# Designing a minibinder against the Sigma 54 modulation protein

The target was the Sigma 54 modulation protein of Myxococcus xanthus.

Target sequence: MNRALQITYRGMETSEALSEHIRDHAGKLEQFYDGIVGCHVVVEEPHRHKQHGRHFHVRVDVSVPGRNIVASRDPQARTGHEDAYQAVTEAFDAARRQLQHYADALNTHHG

Starting binder sequence: DEENDIHIFILRVRLPDGSTGYRELRLETRNGERRFTVYYFDEDGNRLPIELSEEEFEEILEEYLEYLRNQ

Computed backbone of the complex, before any changes:
């Protein structure tokens, strides 16, 4: 069965390692909830032309029947170690938590 | 505004040997110039030397453009 994963790199070049990381997370999310019909991940580095501290914004948009589940992370620059890898992980963790809430609401017939 | 966007469409597909892999359509857009490439990978992430006919390539591209239009 084919499931669409779309990755958009905006204001930055692609990264094979980051794409693999995203693909791995999307695969795990699909195993967690097989009702997923698609996933779109946007990775932005709006200040890539600056040399100090890489700053990434990651959005994960998971399509399920009836709605989209959207989670994003704007990593804090205060640490000085902005890591797109970690931002992706955190965005997918947030999406998984929202999916769990969605799935729990579907399984509850008390109402 | 000039923006350089790179879109990667990834679908899980059945490879010729019957195993599962994925297809990556890469669209780079820069100031009205577009470049399409299609890659196939096995489940371990190794690139496979699969060649597409012109008809196959055009079908993949049209499918992608239709997805974009329906978003």
């Amino acid at each position: 069965m084919n499931r669409a994963l779309q990755i958009t790199y905006r204001g930055m070049e692609t990264s094979e390692a980051l794409s693999e990381h995203i693909r791995d997370h999307a695969g795990k999310l699909e195993q967690f909830y097989d009702g997923i019909v698609g996933c779109h991940v946007v990775v932005e580095e709006p200040h890539r032309h600056k040399q100090h501290g890489r700053h990434f914004h990651v959005r994960v948009d998971v399509s399920v029947p009836g709605r989209n589940i959207v989670a994003s992370r704007d990593p804090q620059a205060r640490t000085g170690h902005e890591d797109a890898y970690q931002a992706v992980t955190e965005a997918f963790d947030a999406a998984r938590r929202q999916l769990q809430h969605y799935a729990d609401a579907l399984n509850t017939h008390h109402g | 505004d000039e923006e350089n966007d790179i879109h990667i469409f990834i679908l899980r597909v059945r490879l010729p040997d019957g195993s599962t892999g994925y297809r990556e359509l890469r669209l780079e857009t820069r100031n009205g110039e577009r470049r399409f490439t299609v890659y196939y990978f096995d489940e371990d992430g190794n690139r496979l030397p699969i060649e597409l006919s012109e008809e196959e390539f055009e079908e993949i591209l049209e499918e992608y453009l239709e997805y974009l239009r329906n978003q």

All structures and binding outcomes here were computed, and none was checked by experiment.

## Round 1: p.Ile8Glu and p.Asp44Asn

Together, p.Ile8Glu and p.Asp44Asn were predicted to be detrimental to binding relative to the template, the best design so far, which was then the starting binder. One put a charge in the binder's first strand and the other removed one from a loop. Neither design could be placed reliably on the target, so contacts offered no explanation.

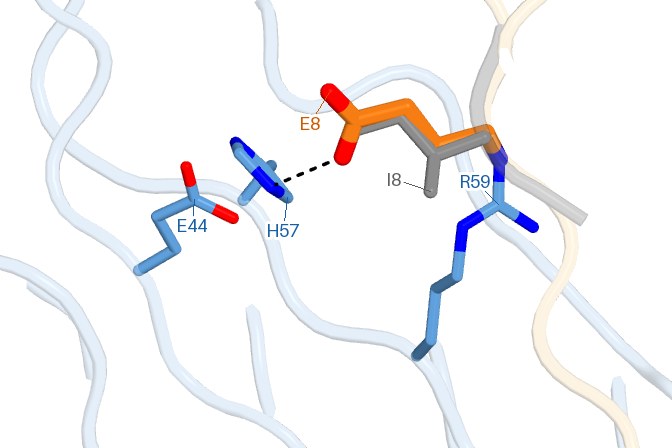
Position 8 in p.Ile8Glu near target Glu44, His57 and Arg59, with the old binder laid onto the new pose (old side chain gray, new orange, target residues blue). In every panel, a dashed line is a polar contact in that particular model; the text follows the consensus of the predictions, so the two can differ.

## Round 2: p.Leu11His

The p.Leu11His variant seemed, in the model, to bind about as strongly as the template. A polar ring replaced a hydrophobic side chain in the first strand, but the binder's placement remained uncertain.

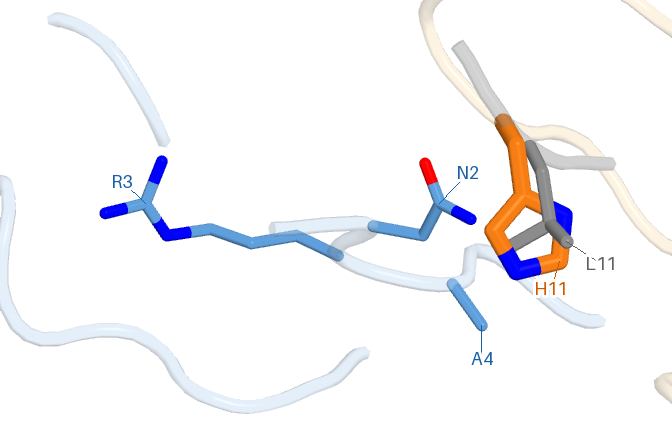
The p.Leu11His replacement with target Asn2, Arg3 and Ala4.

## Round 3: p.Ile8Glu

Basically, p.Ile8Glu pushed predicted binding downward, so the loop replacement of round 1 was not needed for a loss. There was still no dependable pose, although isoleucine generally suits a strand better than glutamate does.

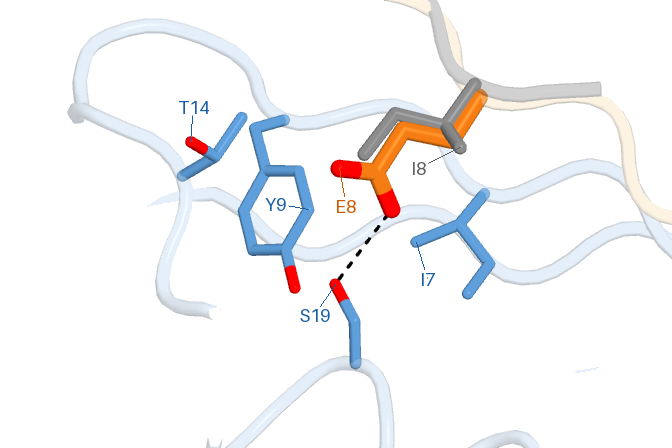
The p.Ile8Glu replacement with target Ile7, Tyr9, Thr14 and Ser19.

## Round 4: p.Ile6Thr

Relative to the template, p.Ile6Thr was likely beneficial for predicted binding, and the variant became the new template. The binder now had a well-defined pose, with Thr6 in its first strand hydrogen-bonding backbone to backbone with target Tyr9 and resting against target Thr14. Threonine keeps the branching that favors strands but is smaller and more polar than isoleucine, which may have suited this spot beside a target loop.

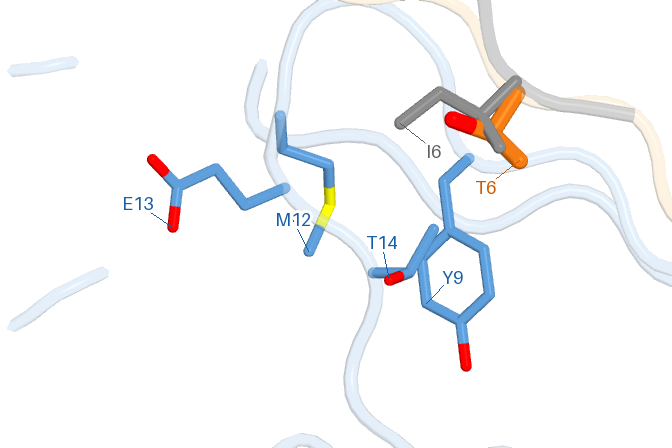
The p.Ile6Thr replacement with target Tyr9, Met12, Glu13 and Thr14.

## Round 5: p.Phe9Ala and p.Gln71Glu

The variant with p.Phe9Ala and p.Gln71Glu appeared to match the template in modelled binding and was not kept. In the first strand, Phe9 had lain against target Ala4 and Gln6, whereas alanine only grazed target Leu5 and Gln6. The binder's last residue traded a hydrogen bond to target Gln6 for one to target His40. Either both changes mattered little or they offset each other.

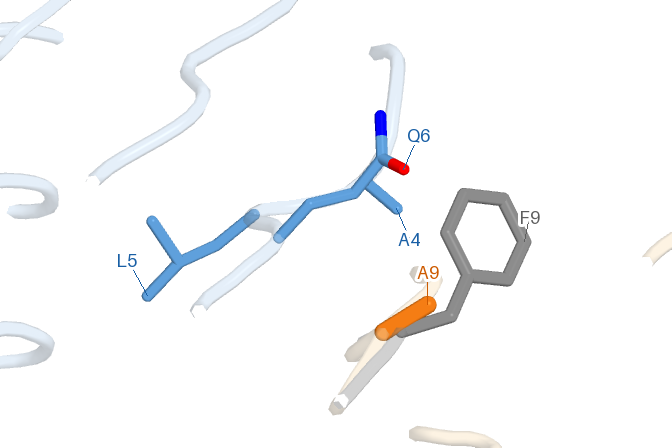
The p.Phe9Ala replacement with target Ala4, Leu5 and Gln6.

## Round 6: p.Arg26Ala and p.Tyr67Asp

Combining p.Arg26Ala and p.Tyr67Asp lowered predicted binding, and the pose became unreliable. Arg26, in the binder's second strand, had only brushed target Thr14. Tyr67, in its helix, had both leaned on target Gln6 and hydrogen-bonded to it. A short aspartate could hardly do both, making it the likelier cause, though this pair could not establish that.

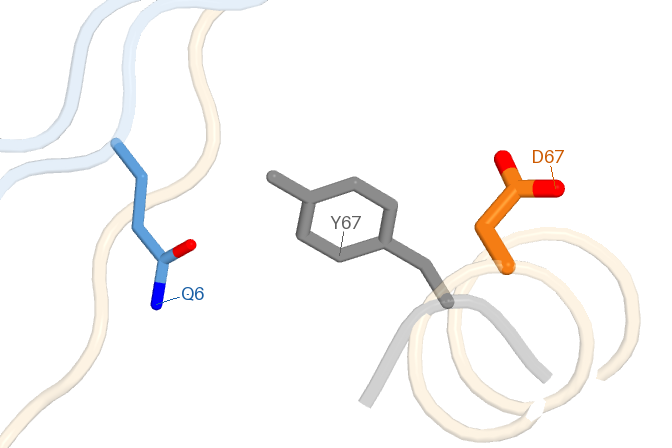
The p.Tyr67Asp replacement with target Gln6.

## Round 7: p.Leu11Ala and p.Glu24Trp

The pair p.Leu11Ala and p.Glu24Trp was likely neutral for computed binding, and the template stood. Binder positions 11 and 9 both lost their contact with target Ala4. In the second strand, Glu24 had just reached target Arg23, while the bulky tryptophan settled against target Ser19, and binder Arg26 gained a hydrogen bond to target Thr14. Gains and losses may have cancelled.

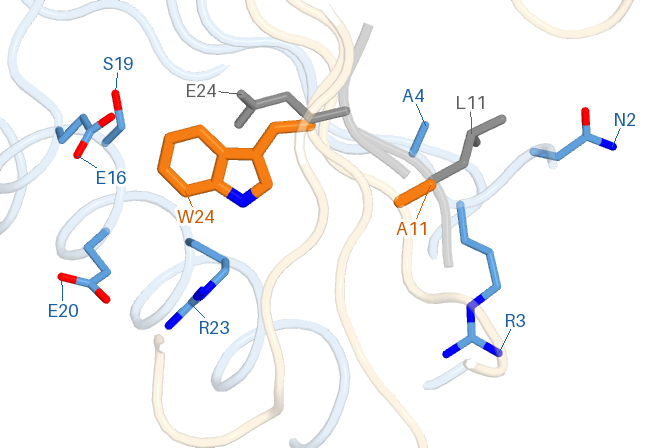
The p.Glu24Trp and p.Leu11Ala replacements with target Asn2, Arg3, Ala4, Glu16, Ser19, Glu20 and Arg23.

## Round 8: p.Ile8Asn

The p.Ile8Asn variant was predicted to bind far less strongly than the template. Ile8 had paired its backbone with target Ile7 and laid its side chain against target Tyr9, and with asparagine no trustworthy pose remained. Like the earlier glutamate, asparagine is polar and less suited to strands, which suggested that this position needed a hydrophobic strand former.

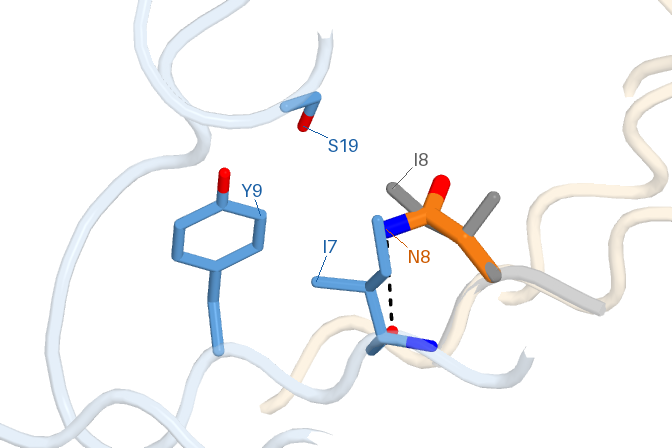
The p.Ile8Asn replacement with target Ile7, Tyr9 and Ser19.

## Round 9: p.Thr6Met and p.Gln71His

Basically, p.Thr6Met with p.Gln71His drove predicted binding down. The template's contacts from Thr6 to target Tyr9 and Thr14, and from Gln71 to target Gln6, gave way to an uncertain pose. Methionine, like the original isoleucine, may have been too large for position 6, but the histidine could also have contributed.

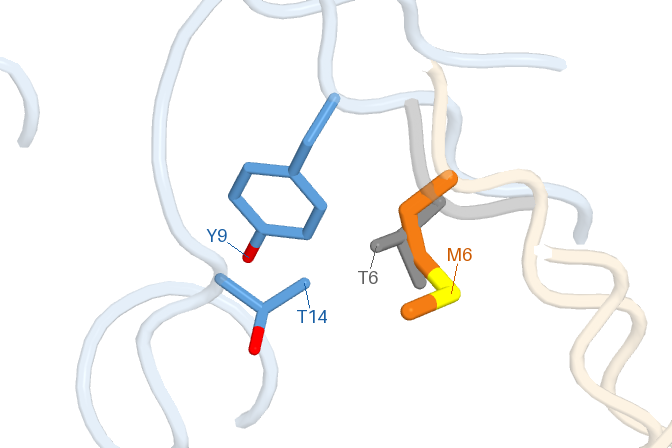
The p.Thr6Met replacement with target Tyr9 and Thr14.

## Round 10: p.Leu11Tyr and p.Gln71Ile

Against the template, p.Leu11Tyr and p.Gln71Ile were predicted to be neutral, so neither was carried forward. Tyrosine touched target Ala4 as leucine had. Isoleucine, lacking a polar side chain, lost the hydrogen bond to target Gln6, while binder Arg12 gained one to the backbone of target Met1. As in round 5, the bond from Gln71 looked dispensable.

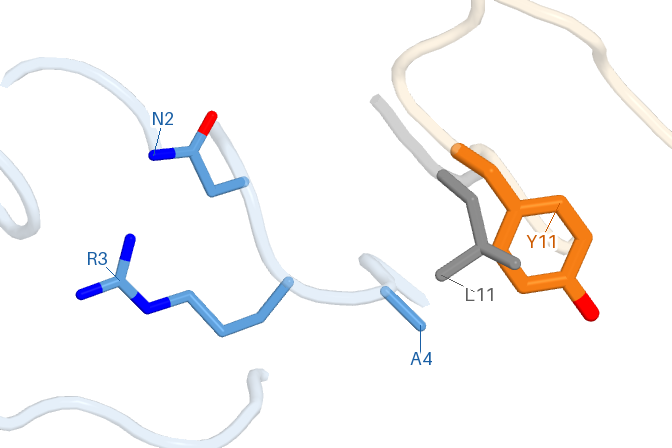
The p.Leu11Tyr replacement with target Asn2, Arg3 and Ala4.

## Round 11: p.Asp5Glu and p.Phe41Glu

It seemed that the variant with p.Asp5Glu and p.Phe41Glu bound more strongly in the model, and it became the template. Asp5, in the first strand, had touched target Arg10 and hydrogen-bonded to the backbone of target Gly11. The longer glutamate gave up that bond but formed a salt bridge with target Arg10. Position 41, in the third strand, had no lasting target contact before or after.

The pose also shifted: binder Leu68 met target Asn2 and Ala4, while binder Phe9 and Leu11 left target Ala4. The salt bridge was a plausible source of the gain, but neither replacement was tried alone.

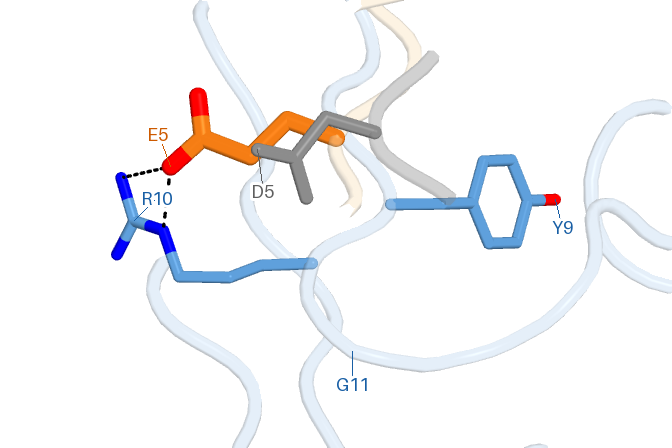
The p.Asp5Glu replacement with target Tyr9, Arg10 and Gly11.

## Round 12: p.Leu11His and p.Tyr64Phe

Together, p.Leu11His and p.Tyr64Phe pushed predicted binding sharply upward, and both passed into the template. His11 reached target Ala4, which leucine had no longer held. Helix position 64 lost its hydroxyl and stayed without a persistent target contact.

Elsewhere, binder Phe9 returned to target Ala4, Tyr22 met target Met1, and Glu41 formed a salt bridge with target Arg23. Binder Glu24 moved away from the like-charged target Glu16, though binder Ile10 lost side-chain contact with target Leu5 and Arg12 lost a salt bridge to target Glu30. The gain may have reflected this broad resettling. Histidine alone had been neutral in round 2, in a binder lacking a defined pose, so it could not be given sole credit.

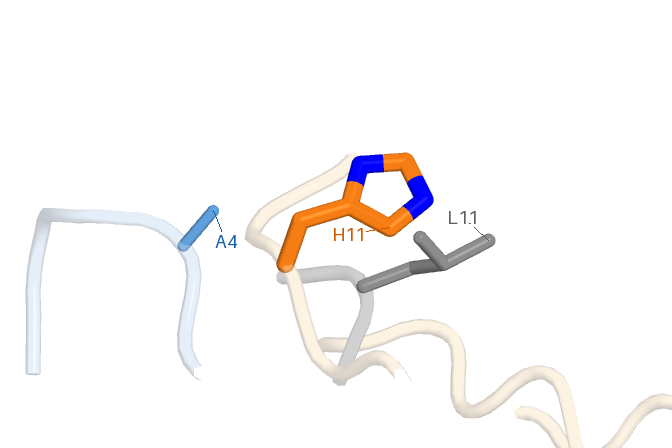
The p.Leu11His replacement with target Ala4.

## Round 13: p.Ile10Leu and p.Leu68Phe

Relative to the template, p.Ile10Leu and p.Leu68Phe were likely very detrimental to modelled binding. Leu10 kept the first strand's backbone bond to target Leu5 and its contact with target Arg23. In the helix, Phe68 lost leucine's light touch on target Gln6, and binder Phe9 and His11 both left target Ala4. Altered branching or added bulk may have disturbed the fit indirectly.

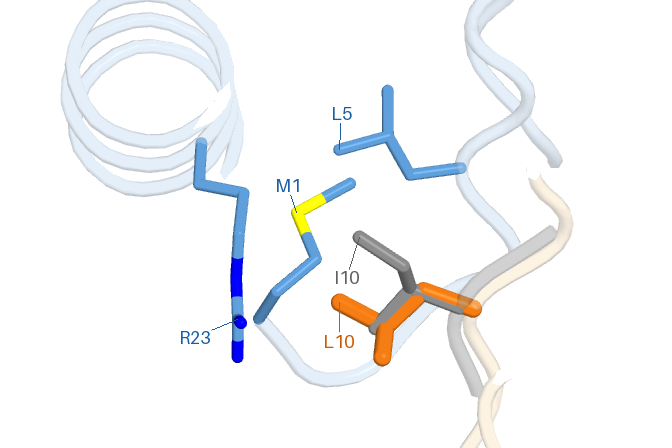
The p.Ile10Leu replacement with target Met1, Leu5 and Arg23.

## Round 14: p.Glu3Pro and p.Ile8Leu

The variant carrying p.Glu3Pro and p.Ile8Leu was expected to bind much less strongly than the template. In the binder's opening loop, faint contacts with target Gly11 and Pro46 gave way to one with target Met12. Leu8 retained isoleucine's contacts with target Ile7 and Tyr9, so contacts did not explain the drop. Leucine's weaker strand preference or proline's rigidity could have been responsible.

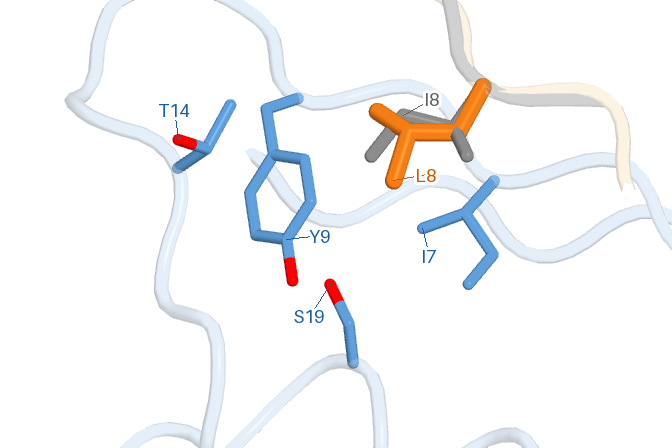
The p.Ile8Leu replacement with target Ile7, Tyr9, Thr14 and Ser19.

## Round 15: p.Glu5Trp and p.Arg26Ala

Basically, p.Glu5Trp and p.Arg26Ala sent predicted binding steeply downward, leaving no reliable pose. In the template, Glu5 had formed a salt bridge with target Arg10, and Arg26 with target Glu16. Both new side chains were uncharged, so lost charge pairing was a reasonable explanation, though each replacement's share was unknown.

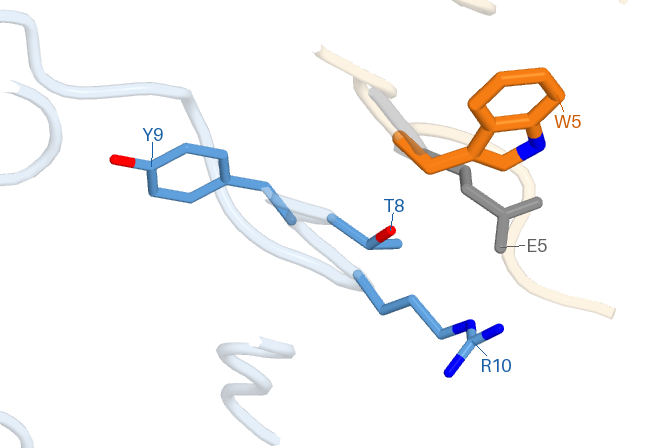
The p.Glu5Trp replacement with target Thr8, Tyr9 and Arg10, with the variant laid onto the earlier design's pose.

## Round 16: p.Arg12His and p.Glu41Gln

The pair p.Arg12His and p.Glu41Gln was predicted to be strongly detrimental relative to the template. In the first strand, His12 still lay against target Met1 and Asn2, but its hydrogen bond moved from target Asn2 to the backbone of target Met1. Neutral Gln41 lost the salt bridge to target Arg23.

Binder Phe9, Tyr22 and Tyr67 also lost interactions with target Ala4, Met1 and Gln6, respectively. New contacts from binder Ile10 to target Leu5 and binder Arg47 to target Glu16 apparently did not compensate.

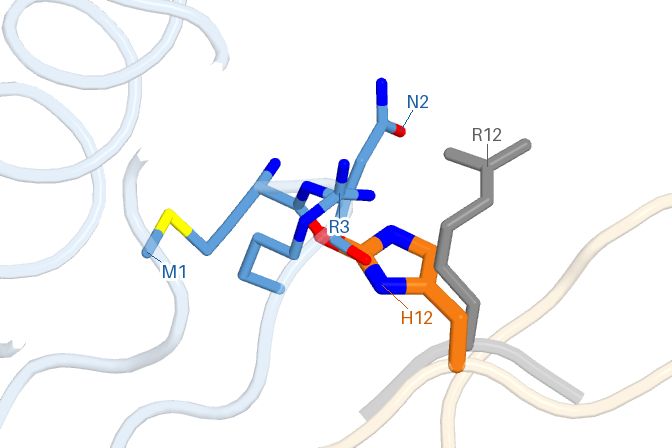
The p.Arg12His replacement with target Met1, Asn2 and Arg3.

## Round 17: p.Thr6Val and p.Leu68Gln

It seemed from the model that the variant with p.Thr6Val and p.Leu68Gln bound far more weakly than the template. Valine, close to threonine in size but without its hydroxyl, kept the contacts with target Tyr9 and Thr14. Gln68 lost the slight contact with target Gln6.

Binder Phe9 and His11 left target Ala4 and Tyr22 left target Met1, while binder Ile10 and Arg47 made the same gains as in round 16. The resemblance to round 13 hinted that Leu68 supported the fit near the target's N-terminus, although the missing hydroxyl could also have mattered.

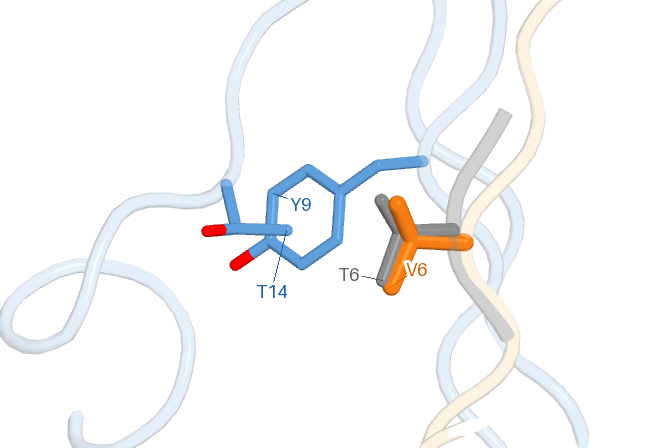
The p.Thr6Val replacement with target Tyr9 and Thr14.

## Round 18: p.His11Phe and p.Gln71Val

Together, p.His11Phe and p.Gln71Val pushed predicted binding far downward. Phe11 did not hold target Ala4, and Val71 exchanged the hydrogen bond to target Gln6 for contact with target Arg3. Binder Phe64 and Leu68 took over target Ala4 from Phe9 and His11, and binder Ile10 met target Leu5, but the Tyr22 contact with target Met1 and the Glu41 bridge to target Arg23 disappeared.

Much of round 12's rearrangement was thus reversed. Since an aliphatic residue had been tolerated at position 71 in round 10, losing histidine was the likelier cause, though this was not isolated.

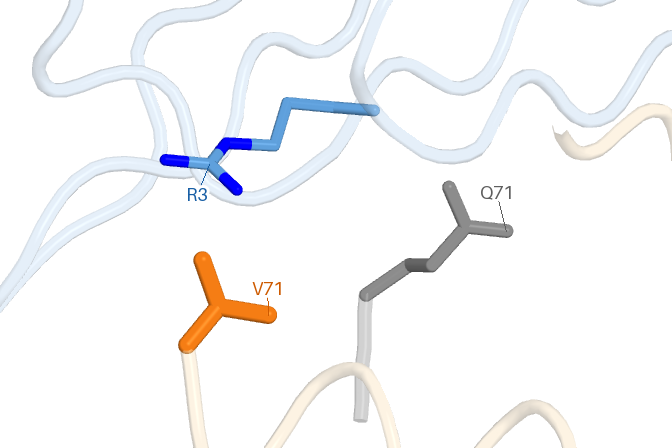
The p.Gln71Val replacement with target Arg3, with the old binder laid onto the new pose.

## The final design

The best design was the template from round 12, carrying p.Asp5Glu, p.Ile6Thr, p.Leu11His, p.Phe41Glu and p.Tyr64Phe. Its predicted binding was far better than that of the start, and its interface was modelled with confidence.

Final sequence: DEENETHIFIHRVRLPDGSTGYRELRLETRNGERRFTVYYEDEDGNRLPIELSEEEFEEILEEFLEYLRNQ

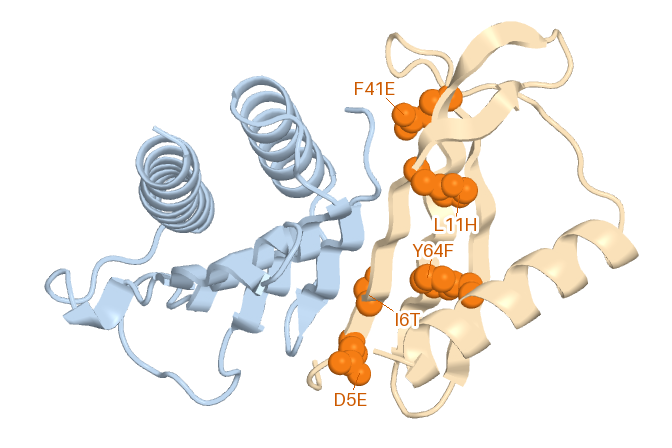
The whole final complex, with the target pale blue, the binder pale orange and side chains that differ from the start as orange spheres.

## What this target wanted from a binder

The predictions favored pairing with the target's N-terminal strand and the loop after it, through backbone bonds from binder Asn4, Thr6, Ile8 and Ile10 to target Gly11, Tyr9, Ile7 and Leu5, respectively. Small, branched threonine suited position 6, and hydrophobic isoleucine suited position 8. These positions had the clearest evidence, because single replacements tested them.

Around that strand, the models favored complementary charges: binder Glu5 with target Arg10, Arg26 with target Glu16, and Glu41 with target Arg23, which binder Ile10 also touched. They also favored covering the target's N-terminal end, with binder Phe9 and His11 on target Ala4, and binder Arg12 and Tyr22 around target Met1. Polar side chains supplied further hydrogen bonds, from binder His7 to target Thr8 and from binder Tyr67 and the more replaceable Gln71 to target Gln6.

The predictions argued against polar residues at position 8 and larger ones at position 6. Less certainly, because the replacements came in pairs, they disfavored removing the salt-bridging charges or replacing Tyr67, Leu68 or His11. Even variants with conservative replacements that kept their local contacts could lose much of their predicted binding.